Reading an Antibody Interface on a STAS Domain, Edit by Edit

Start with a histidine. It sits on a helix of the target, a STAS domain-containing protein from Geobacter, with an arginine close by on either side and greasy leucines across the way. What should an antibody bring to a surface that is part oil, part positive charge? Keep that in mind as we go. Structures and binding outcomes alike are calculated here; nobody has measured them.

Target sequence: MPEHADTTARIALSGNWSICCVTDRLSELTTHLGSLLAGREADASTSREICVRDVESIDASGCQLLAVFLRHLRRHGFAPTIVNQPEHVRSSMAMLGFDAELEGTGV

Starting antibody, heavy and light variable domains: VH: EVQLVESGGGLVQPGGSLRLSCAASGFTSSTFEMHWVRQAPGKGLEWVAYILGNGVLISYADSVKGRFTISADTSKNTAYLQMNSLRAEDTAVYYCAREDLTGLLGWGFAYWGQGTLVTVSS VL: DIQMTQSPSSLSASVGDRVTITCRASQSIFFYTAWYQQKPGKAPKLLIYSASSLQSGVPSRFSGSGSGTDFTLTISSLQPEDFATYYCQQDDSLRRTFGQGTKVEIK

Modelled complex:
């Protein structure tokens, strides 16, 4: 069975993504990035699912932080995709002008 | 204390080769990555190459692709630039540079070495 | 590659003057721009990242603005130590590109 399964390629984000809590979220994202970079192997899949199902709340600071994280992943050759978006996440990102970042392209 | 130190520059004839080193110290990140940026005398800055880890991701400027090879020994926190088939237009001060990866909002080259001069001349 | 067109190529100013340097990207790079100062014989020094964020240890007379394609570095009151060459840089893609530089000289 010589296939690469992508089941470990999902990153789950959760909790409060408002200004009050972005420092903790930044620390968590930094840990995720470090793990991805340290575990990266040549010829491994670059697809990464970013699951936001359990994001409780999000404001402009949280949207910016998420957008920066996605951009950083793309700069390092990953192909991130946001999955399982609650309506409040989708509407906040769109209202604040980050909907292009949710689709994985800035063009 | 964060430091980047380049070495290996010198005078070389066209068609020759040189190997540059960039030793990094004082960084707390477990992730190794490095950029090379060069500056021809009296000219602007030109990005040259990038490496992640021991070569998991590598990128080159078009002007050096096929002639330069970036590599790293992450156990020594050192990146290398092997420069082959050198041309007069490769004459420059070569810097290594690195972003501050402890903050996702800290983009840009926050850390630079002192530079090492490469002169390609007959 | 994303081209960064910087202007002017040089300017003369007096101590105390307000100095403005502009940079235009060949495509939208959102806020992914950095500005550097370089003095003769020295490595570049990061001043501004993410278009408007001041790097630690940089005097508050330096500021950056802009998004999309048009970016500006401003020195609110030029000091004797500010005579240097300034470069903008796009930081949107892994393959970074710099503006051609602006030399700021004493009048």
């Amino acid at each position: 069975m010589p296939e690469h399964a992508d089941t470990t390629a999902r990153i789950a984000l959760s909790g409060n993504w408002s200004i009050c809590c972005v420092t903790d979220r930044l620390s968590e994202l930094t840990t995720h990035l470090g793990s991805l970079l340290a575990g990266r192997e040549a010829d491994a899949s670059t697809s990464r699912e970013i699951c936001v199902r359990d994001v409780e709340s999000i404001d402009a600071s949280g949207c910016q932080l998420l957008a920066v994280f996605l951009r950083h992943l793309r700069r390092h050759g990953f192909a991130p995709t946001i999955v399982n978006q609650p309506e409040h996440v989708r509407s906040s990102m769109a209202m604040l002008g980050f909907d292009a970042e949710l689709e994985g392209t800035g063009v | 204390e964060v430091q980047l130190v380049e070495s290996g520059g010198g005078l070389v004839q066209p068609g020759g080769s040189l190997r540059l080193s960039c030793a990094a110290s004082g960084f707390t990140s477990s992730t190794f990555e490095m950029h090379w940026v060069r500056q021809a005398p009296g000219k602007g800055l030109e990005w040259v190459a990038y490496i992640l880890g021991n070569g998991v991701l590598i990128s080159y400027a078009d002007s050096v692709k096929g002639r330069f090879t970036i590599s790293a020994d992450t156990s020594k926190n050192t990146a290398y630039l092997q420069m082959n088939s050198l041309r007069a237009e490769d004459t420059a001060v070569y810097y290594c540079a690195r972003e501050d990866l402890t903050g996702l909002l800290g983009w840009g080259f926050a850390y630079w070495g002192q530079g090492t001069l490469v002169t390609v001349s007959s | 590659d994303i081209q960064m067109t910087q202007s002017p190529s040089s300017l003369s100013a007096s101590v105390g003057d307000r100095v403005t340097i502009t940079c235009r990207a060949s495509q939208s790079i959102f806020f992914y721009t950095a500005w550097y100062q370089q003095k003769p014989g020295k490595a570049p020094k990061l001043l501004i990242y993410s278009a408007s964020s001041l790097q630690s240890g940089v005097p508050s007379r330096f500021s950056g603005s802009g998004s999309g394609t048009d970016f500006t570095l401003t020195i609110s009151s030029l000091q004797p130590e500010d005579f240097a060459t300034y470069y903008c840089q796009q930081d949107d893609s892994l393959r970074r590109t710099f503006g051609q530089g602006t030399k700021v000289e004493i009048k």

The histidine is H72, and its neighbors are R71 and R75. Binder residues carry the prefix H: or L: for heavy or light chain; target residues carry none. Numbers simply count along each chain. The template is the best design so far, and each mutant is compared with it. For the starting template, the model cannot settle on how the two proteins sit together, so its contacts are unknown.

1. Take H:Y50F in the second heavy loop, H:L104Q in the third, and L:D91P in the third light loop. What the old residues touch is unknown. How would these edits change the binder's engagement with the target?
Prediction: They weaken it, and the template stays. The mutant has no reliable pose either, so no contact explains the drop. The edits remove a hydroxyl, an oily side chain and a negative charge; any of these might matter, and the trio cannot say which.

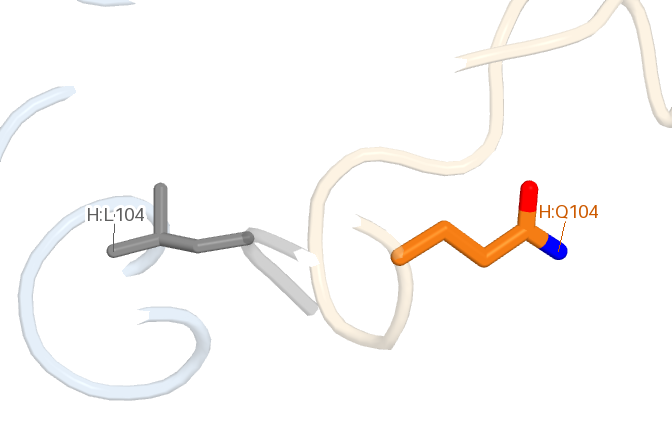
The H:L104Q edit, with the old side chain in gray and the new one in orange; target residues would be blue, but none lies close enough to be drawn. Only one of the repeated predictions is pictured each time, with dashes for its possible hydrogen bonds; the text goes by what most predictions agree on, which may be fewer bonds.

2. Now H:L104V, with L:D92E and L:R96D in the third light loop. Again, the old contacts are unknown. Claim: this mutant is a better binder than the template. Agree or disagree?
Prediction: Disagree; it binds worse, and the template is kept. The new contacts are as uncertain as the old. Valine stays oily but is smaller than leucine, glutamate keeps aspartate's charge, and R96D reverses a charge. With three edits at once and no trusted pose, the cause stays open.

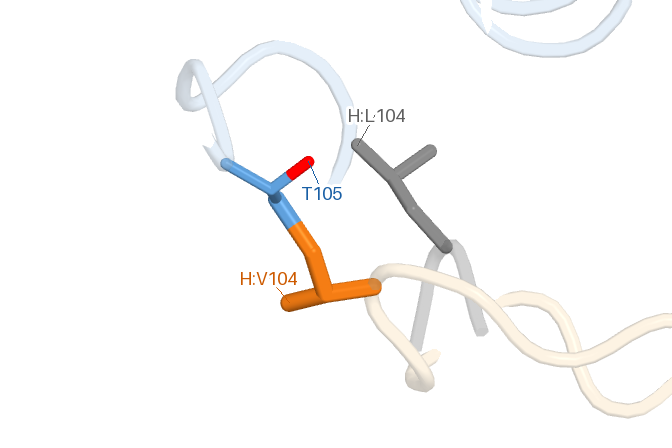
The H:L104V edit, drawn with the target's T105.

3. Consider H:Y50H, H:L104I and L:D92N together, still without a known contact for any of the three old residues. Is binding lost with these edits?
Prediction: Yes, binding declines, and the template remains. No dependable contacts appear. Isoleucine is as oily as leucine, merely branched differently, while D92N gives up a negative charge and Y50H swaps one ring for another. Nothing here isolates the culprit.

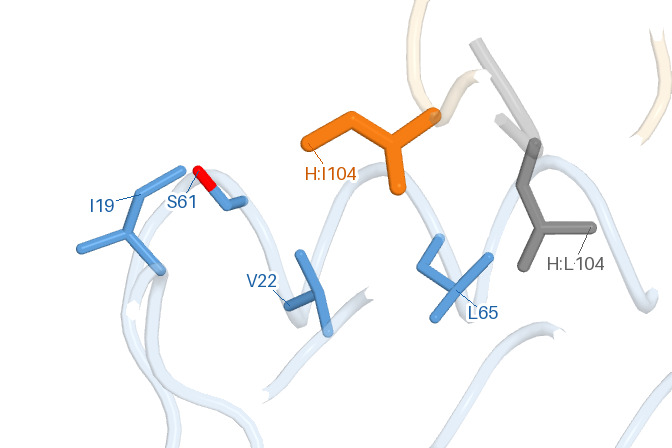
The H:L104I edit, drawn with the target's I19, V22, S61 and L65.

4. Next come H:L57Y in the second heavy loop, H:T102K in the third, and L:D91Y in the light chain. The old contacts are still unresolved. How would the edits change engagement?
Prediction: They weaken it, so the template does not change. The pose is still unsettled. One inference from charge alone: a new lysine and a lost aspartate both make the binder more positive, which should suit an arginine-rich surface poorly. L57Y changed too, so this remains a suspicion.

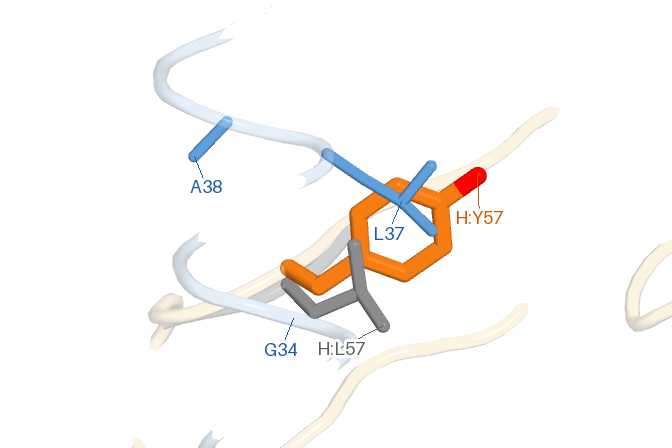
The H:L57Y edit, drawn with the target's G34, L37 and A38.

5. A single edit this time: H:T31F, in the first heavy loop. Threonine is small and partly polar, and its contacts are unknown. Claim: the T31F mutant is a better binder than the template. Agree or disagree?
Prediction: Agree, it binds better, and it becomes the template. The model now settles on a pose, with H:F31 lying against G34, L37 and A38. The likely reason is that a large aromatic ring covers this oily patch more fully than threonine can.

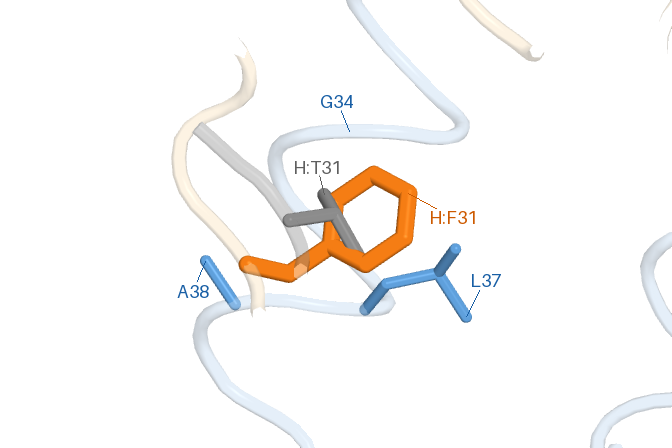
The H:T31F edit, drawn with the target's G34, L37 and A38.

6. With a pose in hand, the old contacts can be read. H:Y50 hydrogen-bonds to H76, H:G103 lightly grazes L26 and T30, and H:G106 has no steady contact. Make H:Y50T, H:G103V and H:G106L together. Is binding lost?
Prediction: Yes, and by a large margin; the template holds. The mutant's pose is no longer trustworthy, so its new contacts cannot be read. Threonine is much smaller than tyrosine and may fail to reach H76, but the two glycine edits could be equally to blame.

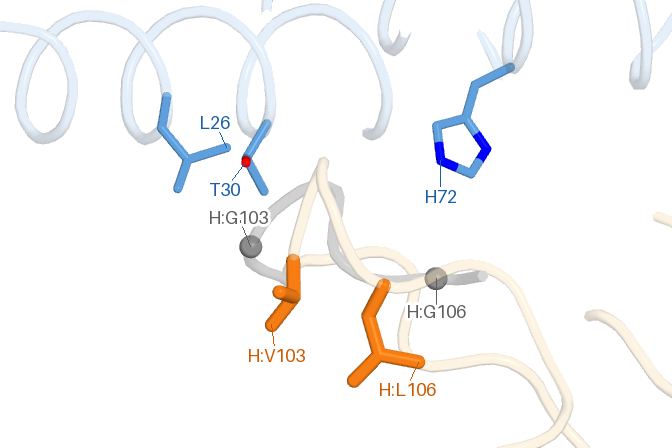
The H:G103V and H:G106L edits, laid onto the earlier pose with the target's L26, T30 and H72.

7. Three heavy-chain edits: H:G53N, H:V56A and H:L104I. In the template, G53 has no steady contact, V56 rests on R40, E41 and A42, and L104 is buried among L26, L29, L33, F69 and H72. How would the edits change engagement?
Prediction: They strengthen it, and all three carry forward in a new template. N53's side chain hydrogen-bonds to the backbone of L37 and R40. A56 keeps R40 and E41 but loses A42. I104 stays against L26, L33 and F69, and its own backbone bonds to H72. The added polar contacts may help, though the edits were never separated.

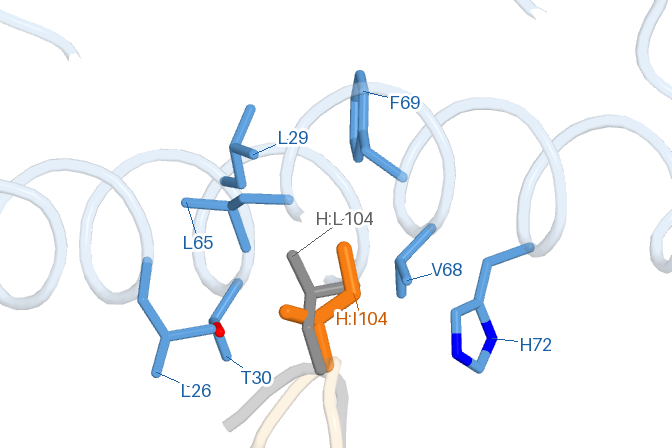
The H:L104I edit, drawn with the target's L26, L29, T30, L65, V68, F69 and H72.

8. Now H:F31I, H:W107G and L:F31L. H:F31 covers G34, L37 and A38; H:W107, in the third heavy loop, lies on V68 and H72; L:F31, in the first light loop, only brushes Q64. Claim: this mutant is a better binder than the template. Agree or disagree?
Prediction: Disagree; it binds far worse, and the template stands. H:I31 and L:L31 keep their old partners, but G107 holds nothing steadily. Nearby, L:D91 shifts its salt bridge from R75 to R71, adding a backbone hydrogen bond there, while L:D92 loses its salt bridge with R71. Glycine has no side chain to replace the indole, a plausible main loss but not an isolated one.

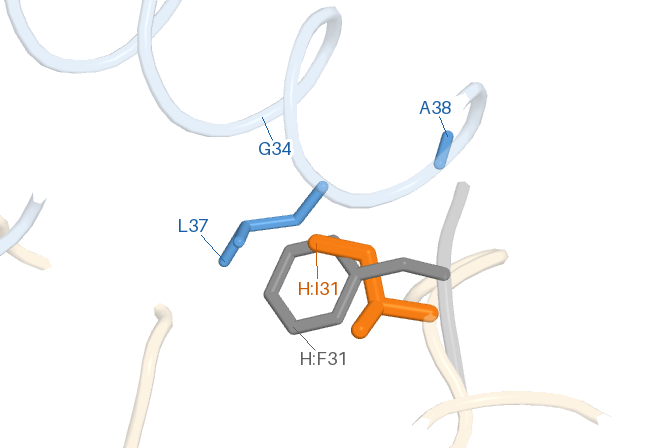
The H:F31I edit, drawn with the target's G34, L37 and A38.

9. Strip that down to H:F31I alone. The phenylalanine covers G34, L37 and A38. Is binding lost with this edit?
Prediction: Yes, binding declines, and the template keeps its phenylalanine. Isoleucine touches the same three residues, so a list of partners misses the difference. Elsewhere, H:L105 leaves L26 while L:F30 picks up F98. Isoleucine is oily but smaller and not aromatic, which probably makes its cover thinner.

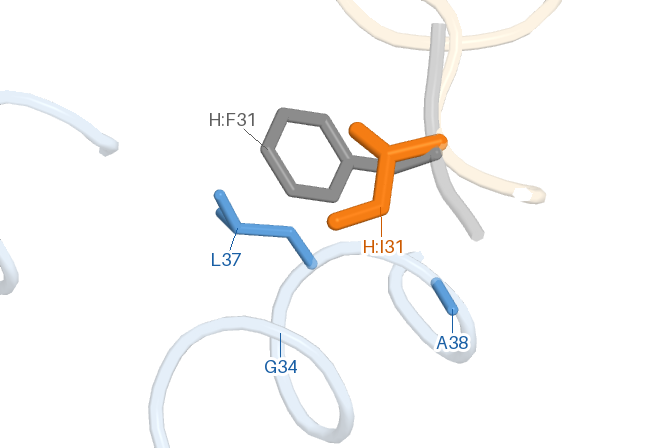
The H:F31I edit on its own, drawn with the target's G34, L37 and A38.

10. Put H:F31I together with H:G103N and L:F31L. The old H:F31 covers G34, L37 and A38, H:G103 grazes T30, and L:F31 brushes Q64. How would the edits change engagement?
Prediction: They weaken it, and the template is retained. H:I31 and L:L31 touch what their predecessors touched, while N103 finds no steady partner. Since H:F31I weakens predicted binding by itself, it probably contributes here; the shares of the other two edits are unresolved.

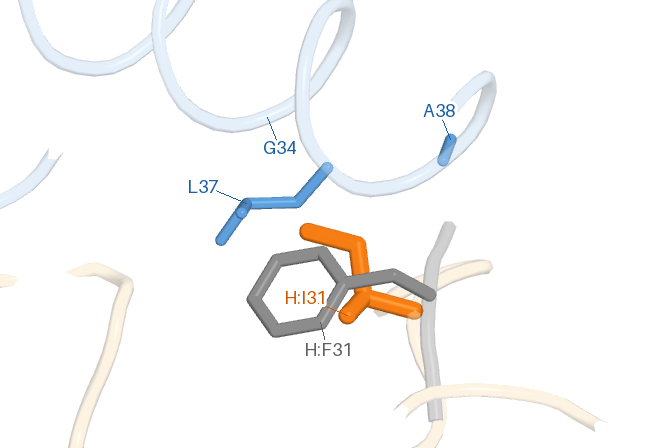
The H:F31I edit within the trio, drawn with the target's G34, L37 and A38.

11. What if position 31 goes back to threonine, H:F31T, in the improved template? The ring on G34, L37 and A38 would go. Claim: this mutant is a better binder than the template. Agree or disagree?
Prediction: Disagree; it binds worse, and F31 stays in the template. Threonine is not idle: its side chain hydrogen-bonds to the backbone of G34 and A38, and it still rests on L37. The inference is that these polar contacts do not repay the oily surface lost with the ring.

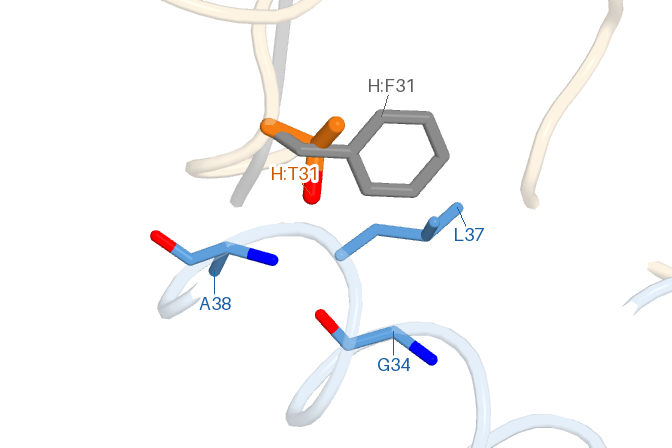
The H:F31T edit, drawn with the target's G34, L37 and A38.

12. Test H:G103N alone. The glycine, in the third heavy loop, makes only a marginal contact with T30. Is binding lost with this edit?
Prediction: No, it's preserved, at about the same level, and the template is left as it was. N103 trades the faint touch on T30 for an equally faint one on L26. One marginal contact for another would fit a flat result.

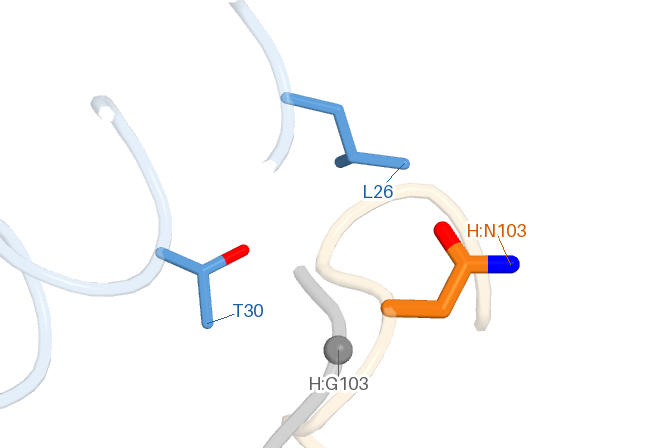
The H:G103N edit, drawn with the target's L26 and T30.

13. Keep H:G103N and add H:T102S and H:G106L. In the template, T102 and G103 each lightly touch T30, and G106 has no steady contact. How would the edits change engagement?
Prediction: They strengthen it, and all three enter the template. N103 now rests properly on L26, S102 keeps its light touch on T30, and L106 still meets nothing steadily. The salt bridge from L:D91 to R75 disappears. Because G103N alone is neutral, the gain seems to need at least one of its companions, but the contacts do not show which.

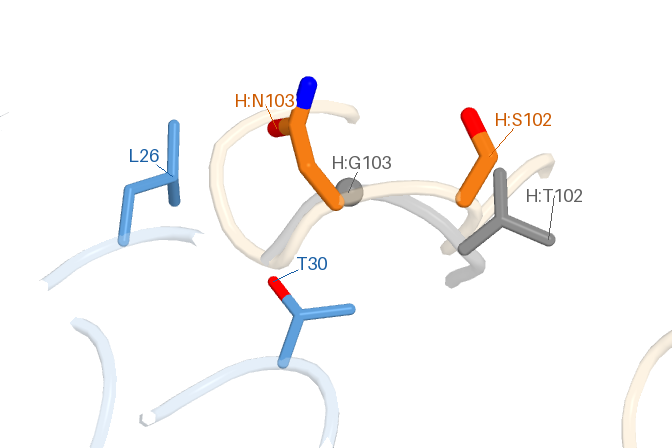
The H:T102S and H:G103N edits, drawn with the target's L26 and T30.

14. Next, H:N53M, H:W107H and L:Y32M. N53 hydrogen-bonds to the backbone of L37. W107 spreads over V68, R71, H72 and R75 and hydrogen-bonds to H72. L:Y32, in the first light loop, rests on R71. Claim: this mutant is a better binder than the template. Agree or disagree?
Prediction: Disagree; it binds worse, and the template survives. M53 has no steady contact, H107 only skims H72 and R75, and L:M32 stays on R71. H:F31 loses A38 and H:I104 loses V68, while H:N54 gains a hydrogen bond to the backbone of R40 and L:F30 gains A67 and F98. Histidine is smaller than tryptophan, so lost cover is a fair inference, but the edits came together.

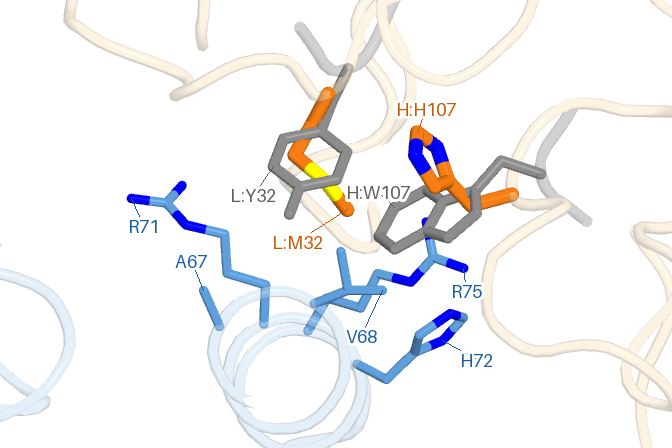
The H:W107H and L:Y32M edits, drawn with the target's A67, V68, R71, H72 and R75.

15. Finally, L:Y32L alone. The tyrosine rests on R71. Is binding lost with this edit?
Prediction: No, it's preserved at about the same level, and the template keeps its tyrosine. Leucine also rests on R71, while L:F30 gains A67 and F98 and L:F31 gains Q64. The extra contacts bring no predicted gain; perhaps either bulky side chain covers R71 well enough.

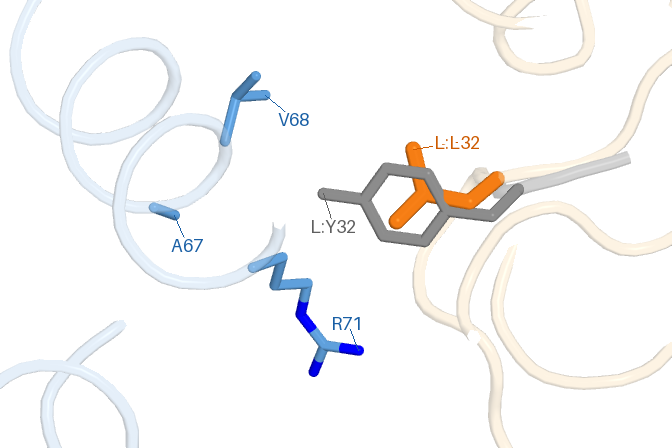
The L:Y32L edit, drawn with the target's A67, V68 and R71.

The best design is therefore the template from paragraph 13, carrying H:T31F, H:G53N, H:V56A, H:T102S, H:G103N, H:L104I and H:G106L. It is predicted to bind far better than the starting antibody, in a pose the model holds with confidence. Whether it truly binds is unknown.

Final design: VH: EVQLVESGGGLVQPGGSLRLSCAASGFTSSFFEMHWVRQAPGKGLEWVAYILNNGALISYADSVKGRFTISADTSKNTAYLQMNSLRAEDTAVYYCAREDLSNILLWGFAYWGQGTLVTVSS VL: DIQMTQSPSSLSASVGDRVTITCRASQSIFFYTAWYQQKPGKAPKLLIYSASSLQSGVPSRFSGSGSGTDFTLTISSLQPEDFATYYCQQDDSLRRTFGQGTKVEIK

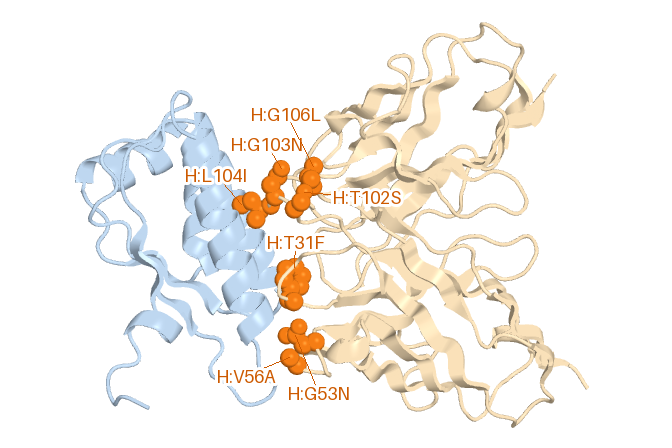
The whole final complex, with the target in pale blue, the binder in pale orange, and the side chains that differ from the start as orange spheres.

So what does this target want? The predictions favor a large aromatic at H:31, over G34, L37 and A38; this is the clearest lesson, since isoleucine and threonine each do worse alone. They favor an oily residue at H:104, deep among L26, L33, F69 and their neighbors. Isoleucine serves there in the final design, though position 104 was never tested by itself. Tryptophan at H:107 spans V68, H72 and the arginines, and both mutants that lost it fared worse, always with other edits alongside.

Around that core, polarity and charge take over. H:N53 reaches the backbone of L37. Acidic residues suit the basic rim: in the final model H:E99 pairs with R75, L:D92 with R71, and H:E33 hydrogen-bonds to H76. At L:32, tyrosine and leucine look interchangeable, and at H:103 asparagine by itself is no better than glycine.

What to avoid? Shrinking the side chain at H:31 and, more tentatively, at H:107. Be wary, too, of adding positive charge near R71 and R75. L:R96 already sits close to R75, like charge facing like, yet its one replacement came in a losing trio before any pose was settled, so that question remains open.